Designing a minibinder against a Photobacterium methyltransferase

An arginine stands in a loop of the target, methylated-DNA--[protein]-cysteine S-methyltransferase from Photobacterium, offering its positive charge, its hydrogen-bond donors and its long carbon stem to a partner. It is part of the site where a helical minibinder of 63 residues is modelled to sit. All the structures here are computed, as is every verdict on whether a mutation strengthens, weakens or preserves binding; nothing is measured.

The target sequence: MYYDLINTELGLIYLQADDQGLKLITIASDGYQPPPCWIHHPEKLQEYTLQLKQYLSGQRQQFSLRLAPDGTAFQHQVWQAIQAIPYGETRTSQQLAAQLGNKQAHQAVALAKNVNPIPILIPCHRVICQNPRISCRFGLDLINLLRALEKGHIPPKLRPL

The starting binder: SEAIEIIRSLLRRVKNGRYVISEEELKELYEFVKDDLDEEEYEELKKLYKEIMREIRERERNQ

In silico complex, binder last:
Amino acid sequence: MYYDLINTELGLIYLQADDQGLKLITIASDGYQPPPCWIHHPEKLQEYTLQLKQYLSGQRQQFSLRLAPDGTAFQHQVWQAIQAIPYGETRTSQQLAAQLGNKQAHQAVALAKNVNPIPILIPCHRVICQNPRISCRFGLDLINLLRALEKGHIPPKLRPL
Amino acid sequence: SEAIEIIRSLLRRVKNGRYVISEEELKELYEFVKDDLDEEEYEELKKLYKEIMREIRERERNQ
């Protein structure tokens, strides 16, 4: 597993990939350390960090990156539906469940969205979080900031490493 | 159900260091899922919850 990171006013954002593609984005809390067996490799992650920086600066609206998240077949269906939400638009969890054609999927859709391994690039911030039984995993501050960014408001600041 | 399969997948990713989740976040997922499972799946959920929580606590000790 290779990784790189970017420094933002939201904190350190780690990107972890293998030869299949990007596996994980971690928005680090204080004291987070990547596993010692992961290799810091800016060159292998260069296109991912570049496009993420461009998006966060408001210069990019769509990604052209290979994502390879681990998950169930159902999770992949949910994540693909989330990825189809256009920049600057939103959908409800109910709308996503309806697209999947399964009424029992409503809870599982909310769960799959909540445990999204690649936030931002799988844009769960474009899903309206109205289920009172579960909070927005990545926090309302991040969600509101990304939504405001997509409406043309001031982007978050990037910081040197 | 899809929910229990997602929790099984979560355990594998946490064990491999391919997912970061806090104790508080895991507790919220547990409460979200538990009431909609049948008895067999609920017993499995309890086992999975204990295993994932152990992994989280062990990693926090090894910071």

That arginine is the target's R137, met by the binder's Y19, V20 and E25. The binder's first helix lies against target F74, Q75 and L111, while its second runs past target L111, V115 and the loop from R133 to S135. Mutations are always in the binder. Each mutant is built on, and compared with, the best design so far, called the reference.

Q: Is predicted binding stronger or weaker for the I6K, R13Y mutant?

A: Much weaker, in the prediction. In the reference, binder I6 nestles among target F74, Q75, L111 and A112, and binder R13 rests against target D70. The mutant cannot be placed reliably, so its contacts are unknown. A charged lysine in a largely greasy patch is a plausible cause, but losing the arginine beside an aspartate could also matter.

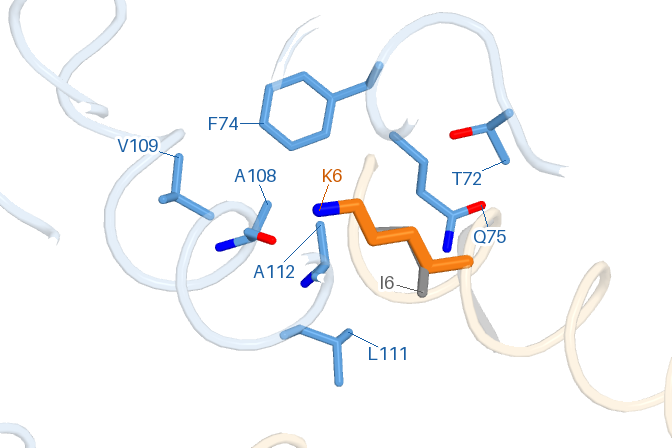
I6K laid onto the reference pose near target F74, Q75, L111 and A112, with the old side chain gray, the new one orange and target residues blue. These views use one predicted model apiece and draw its polar contacts as dashes; the description keeps to bonds found in a majority of the models.

Q: Would F32D be expected to help or hurt the interaction?

A: Hurt, by the model's account. Binder F32, on the second helix, spreads its ring across target Q107, A110, L111, R133 and I134. Aspartate keeps only I134 of these and hydrogen-bonds to target S135, while binder E28 loses its bond to that residue's backbone. A small, charged side chain seems a poor substitute for the ring's broad surface.

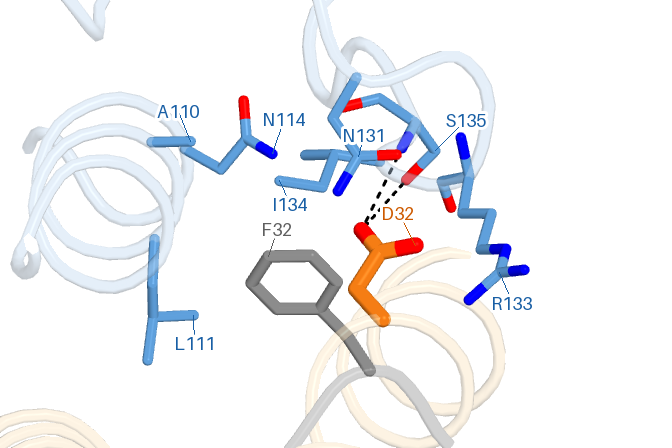
F32D beside target A110, L111, R133, I134 and S135.

Q: Do E2G and I6L together strengthen predicted binding?

A: No, predicted binding gets far weaker. Binder E2 and I6 both touch target F74 in the reference, and the mutant has no dependable pose. Glycine removes a side chain and tends to loosen a helix, while leucine branches differently from isoleucine. Either could be responsible.

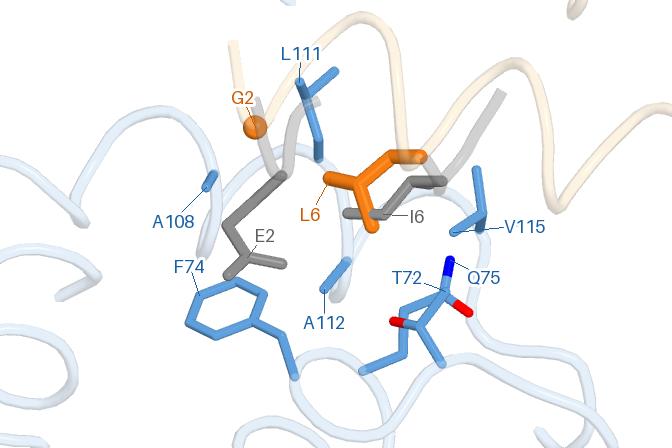
I6L and E2G near target F74, Q75, L111 and A112.

Q: What would you expect E25V with E31G to do to binding, if anything?

A: Probably weaken it a great deal. Valine still touches target R137 but cannot make the salt bridge that binder E25 does. Binder E31 only grazes target R133, yet glycine there may unsettle the second helix, and binder E28 does lose contacts with target I134 and S135.

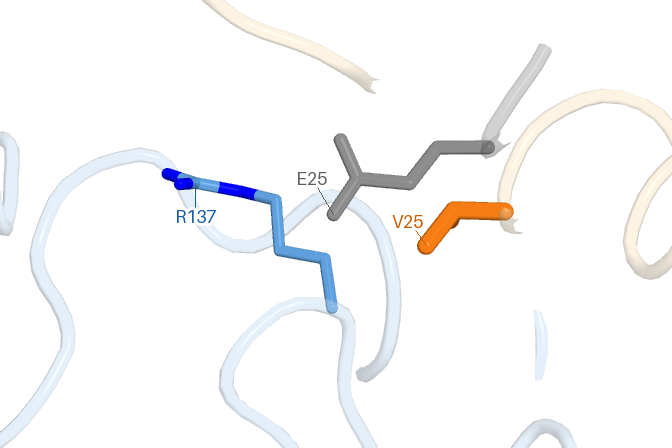
E25V next to target R137.

Q: Stronger or weaker: which word fits the prediction for E2I with R13L?

A: Weaker, by a wide computed margin. Binder E2 lies against target F74 and binder R13 against target D70, but the mutant finds no trustworthy placement. Leucine cannot complement an aspartate as arginine can, which is one possible explanation, though there are no new contacts to check it against.

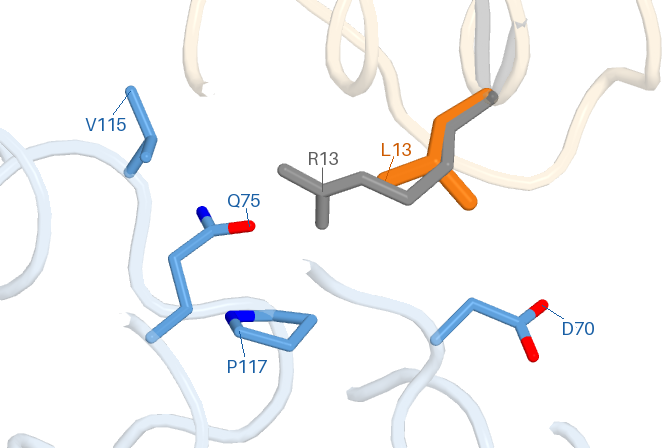
R13L laid onto the reference pose near target D70, Q75, V115 and P117.

Q: Would I6V plus I7V help or hurt in the model?

A: They are predicted to hurt. One carbon shorter than isoleucine, binder V6 keeps target Q75 and L111 but no longer reaches F74 or A112. Binder position 7 has no consistent contact before or after. Binder L29 also slips off target N114 and V115, suggesting that the trimming loosens the fit beyond the first helix.

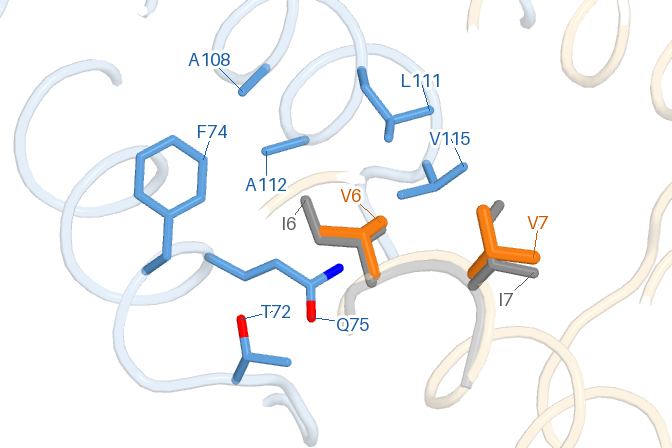
I6V and I7V near target F74, Q75, L111 and A112.

Q: Does R18M strengthen the modelled binding?

A: No, it is predicted to stay about the same. Binder R18, in a loop, forms a salt bridge with target D70 but sits close to the like-charged target K23. Methionine gives up both and rests against target M1 and K23. The lost attraction and the relieved repulsion may cancel, and the reference is kept.

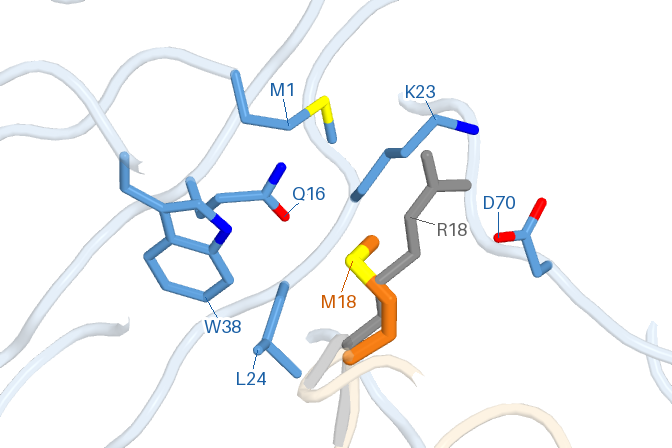
R18M among target M1, K23 and D70.

Q: What would you expect from L29F?

A: Probably much weaker binding. Binder L29, on the second helix, touches target N114 and V115, and phenylalanine keeps both while adding L111 and I134. The contacts do not explain the loss. The ring may crowd the space, and in any case touching more of the target does not guarantee a better fit.

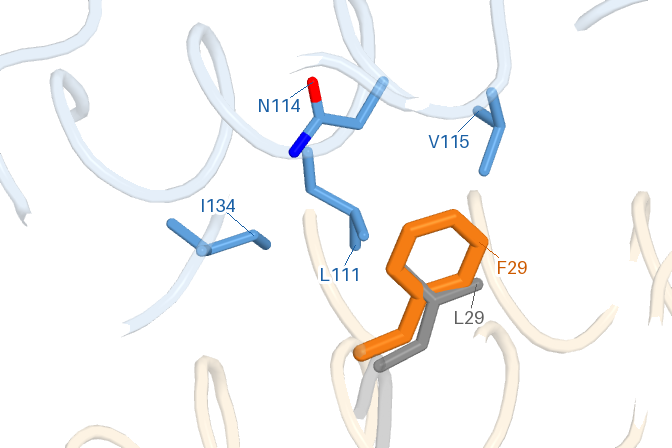
L29F with target L111, N114, V115 and I134.

Q: Is the L29Q, F32V mutant predicted to bind more strongly or more weakly?

A: More weakly, the model says. Binder Q29 hydrogen-bonds to target N114 and touches L111, but leaves V115. Binder V32 retains only target I134 from the ring's wide footprint. The shrinkage fits the result for F32D, although a polar residue at position 29 may share the blame.

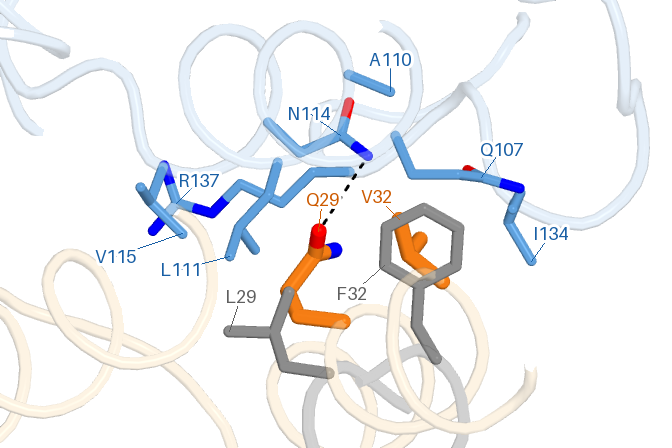
F32V and L29Q near target L111, N114, V115 and I134.

Q: Would combining I6V with F32L be expected to help or hurt?

A: Hurt, and badly, in the prediction. Binder V6 again falls short of target F74 and A112. Binder L32 holds target A110, L111 and I134 but loses Q107 and R133, backbone hydrogen bonds included. Both side chains remain hydrophobic, so size and shape appear to matter too.

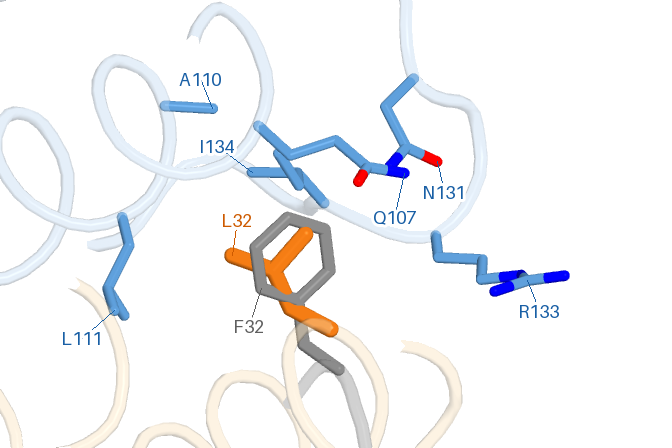
F32L near target Q107, A110, L111, R133 and I134.

Q: Does A3L strengthen predicted binding?

A: Yes, the computed binding is stronger. Binder A3, early in the first helix, just brushes target L111, whereas leucine reaches Q107, A108 and L111. It probably fills an empty stretch along the target helix with nonpolar surface. Binder R13 also gains a hydrogen bond to the backbone of target V115. This mutant becomes the reference.

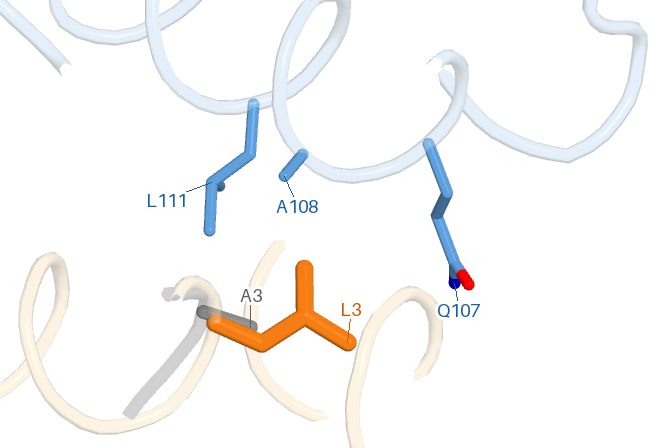
A3L beside target Q107, A108 and L111.

Q: What, if anything, should E25A with E28F do to predicted binding?

A: Probably weaken it severely. Alanine at binder position 25 gives up the salt bridge to target R137. Binder F28 lies against target R133 and I134 but cannot reproduce the glutamate's hydrogen bonds to S135, and the binder's D36 loses its salt bridge to target R133. This polar loop seems to need polar partners.

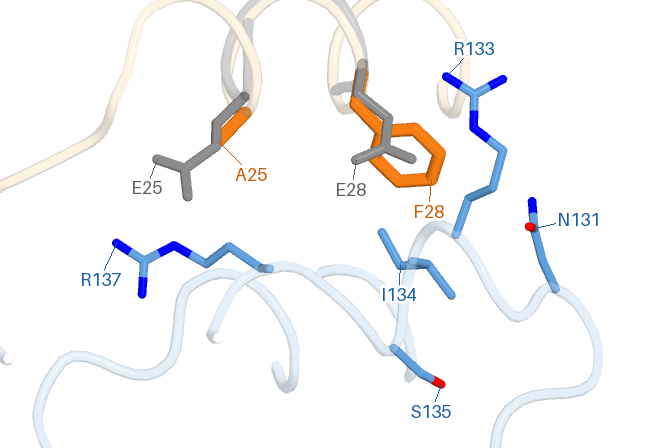
E28F and E25A near target R133, I134, S135 and R137.

Q: Stronger or weaker, in the model, for E2L with F32Y?

A: Stronger, as predicted binding goes. Binder L2 keeps target F74 and adds A108, a nonpolar pair that should suit leucine. Binder Y32 preserves most of the phenylalanine's contacts and adds hydrogen bonds to target N131 and the backbone of Q107. Binder S9 also bonds to target Q75. Neither mutation is tested alone, and both join A3L in the new reference.

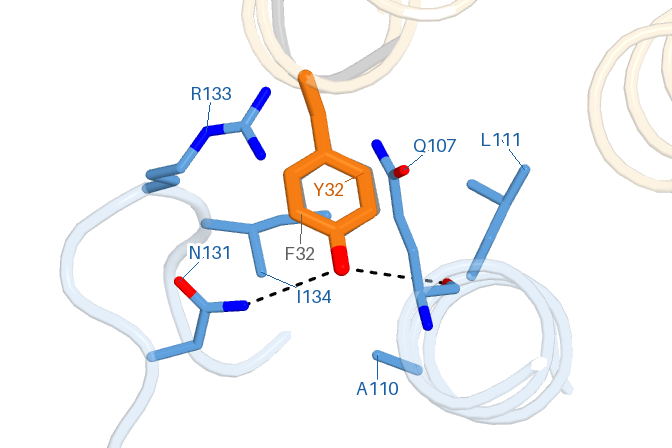
F32Y with target Q107, L111, N131, R133 and I134.

Q: Would E55A help or hurt the modelled interaction?

A: Neither, really; the prediction hardly moves. Binder position 55, on the third helix, has no lasting contact with the target as either residue. The bond from binder S9 to target Q75 disappears at no evident cost. The reference stands.

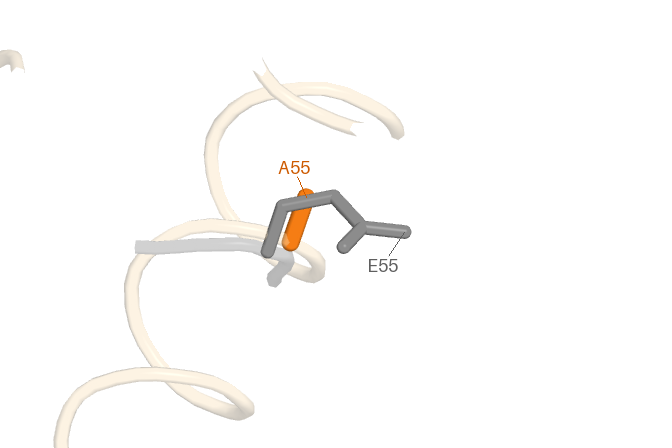
E55A, with no target residue near enough to be drawn.

Q: Do L2F and Y19L strengthen predicted binding?

A: No, it is predicted to stay about level. Binder F2 meets target F74 and A108, as leucine does. Binder L19 loses the tyrosine's contacts with target V115 and P117 and its hydrogen bond to R137. New contacts, from binder L10 to target V115 and binder R18 to target W38, may compensate. Neither mutation is kept.

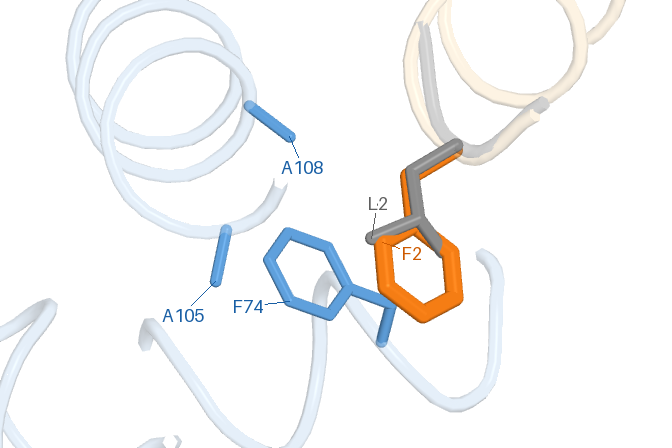
L2F near target F74, A105 and A108.

Q: What would you expect G17Y with R59F to do to binding?

A: Probably strengthen it. Binder G17, at the end of the first helix, is scarcely in contact, while tyrosine reaches target M1, K23, L24 and D70. On the third helix, binder R59 has no regular partner, but phenylalanine settles against the target's Y32 and P35. Binder R12 takes over from R18 in the salt bridge to target D70. Both rings plausibly help by covering unused surface, and both enter the reference.

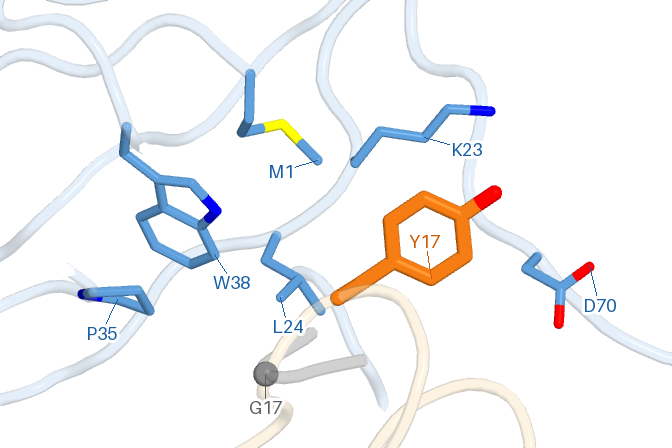
G17Y among target M1, K23, L24 and D70.

Q: Is predicted binding stronger or weaker with L10H and E25D?

A: Far weaker, the computation says. Binder H10 touches target V115 as leucine does, but is a more polar partner for it. Binder D25 keeps its charge yet, one carbon shorter, loses target R137. The salt bridge from binder R12 to target D70 goes too. Reach may matter as much as charge, though the two mutations cannot be separated.

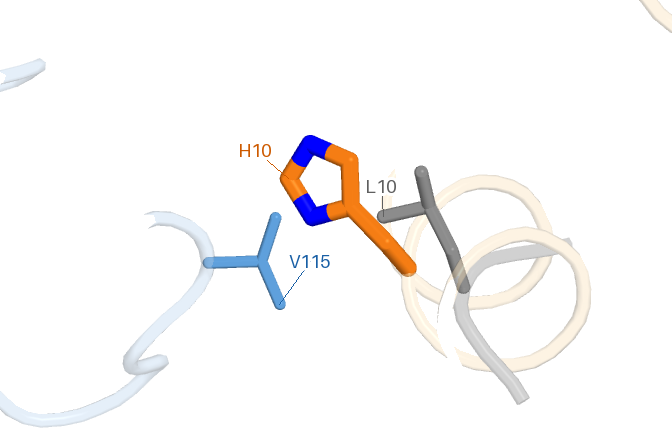
L10H next to target V115.

The best design overall carries E2L, A3L, G17Y, F32Y and R59F. It is predicted to bind far better than the starting binder, with a confidently modelled interface.

The final sequence: SLLIEIIRSLLRRVKNYRYVISEEELKELYEYVKDDLDEEEYEELKKLYKEIMREIREFERNQ

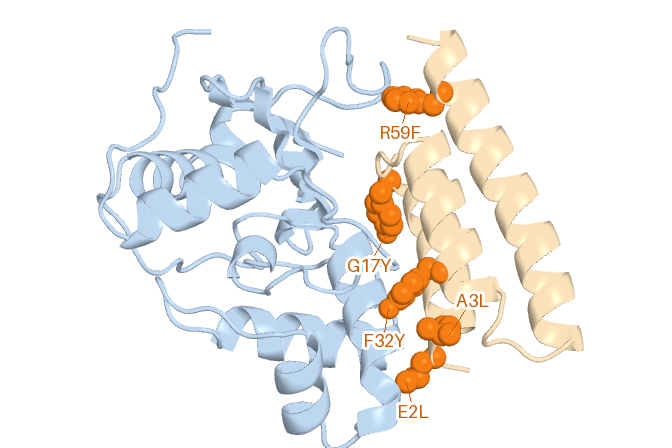
The final complex, with the target pale blue, the binder pale orange and the side chains that differ from the start as orange spheres.

Against this target, the predictions favor nonpolar side chains along the binder's first helix, facing target F74, A108 and L111. Leucine at position 3 helps on its own, leucine or phenylalanine appears acceptable at 2, and isoleucine is the safest choice at 6. Binder position 32 favors an aromatic ring spanning target Q107, L111, R133 and I134, with tyrosine able to hydrogen-bond to N131 as well. Rings at binder positions 17 and 59, tested only together, extend the interface toward the target's L24, Y32 and P35.

The predictions also favor keeping the binder's polar partners: E25 for target R137, E28 for S135 and R13 beside D70, though each is only ever replaced alongside another mutation. They argue against a small or charged residue at 32, phenylalanine at 29 and, less certainly, glycine substitutions within the first two helices. Binder positions 18 and 55 look tolerant of change.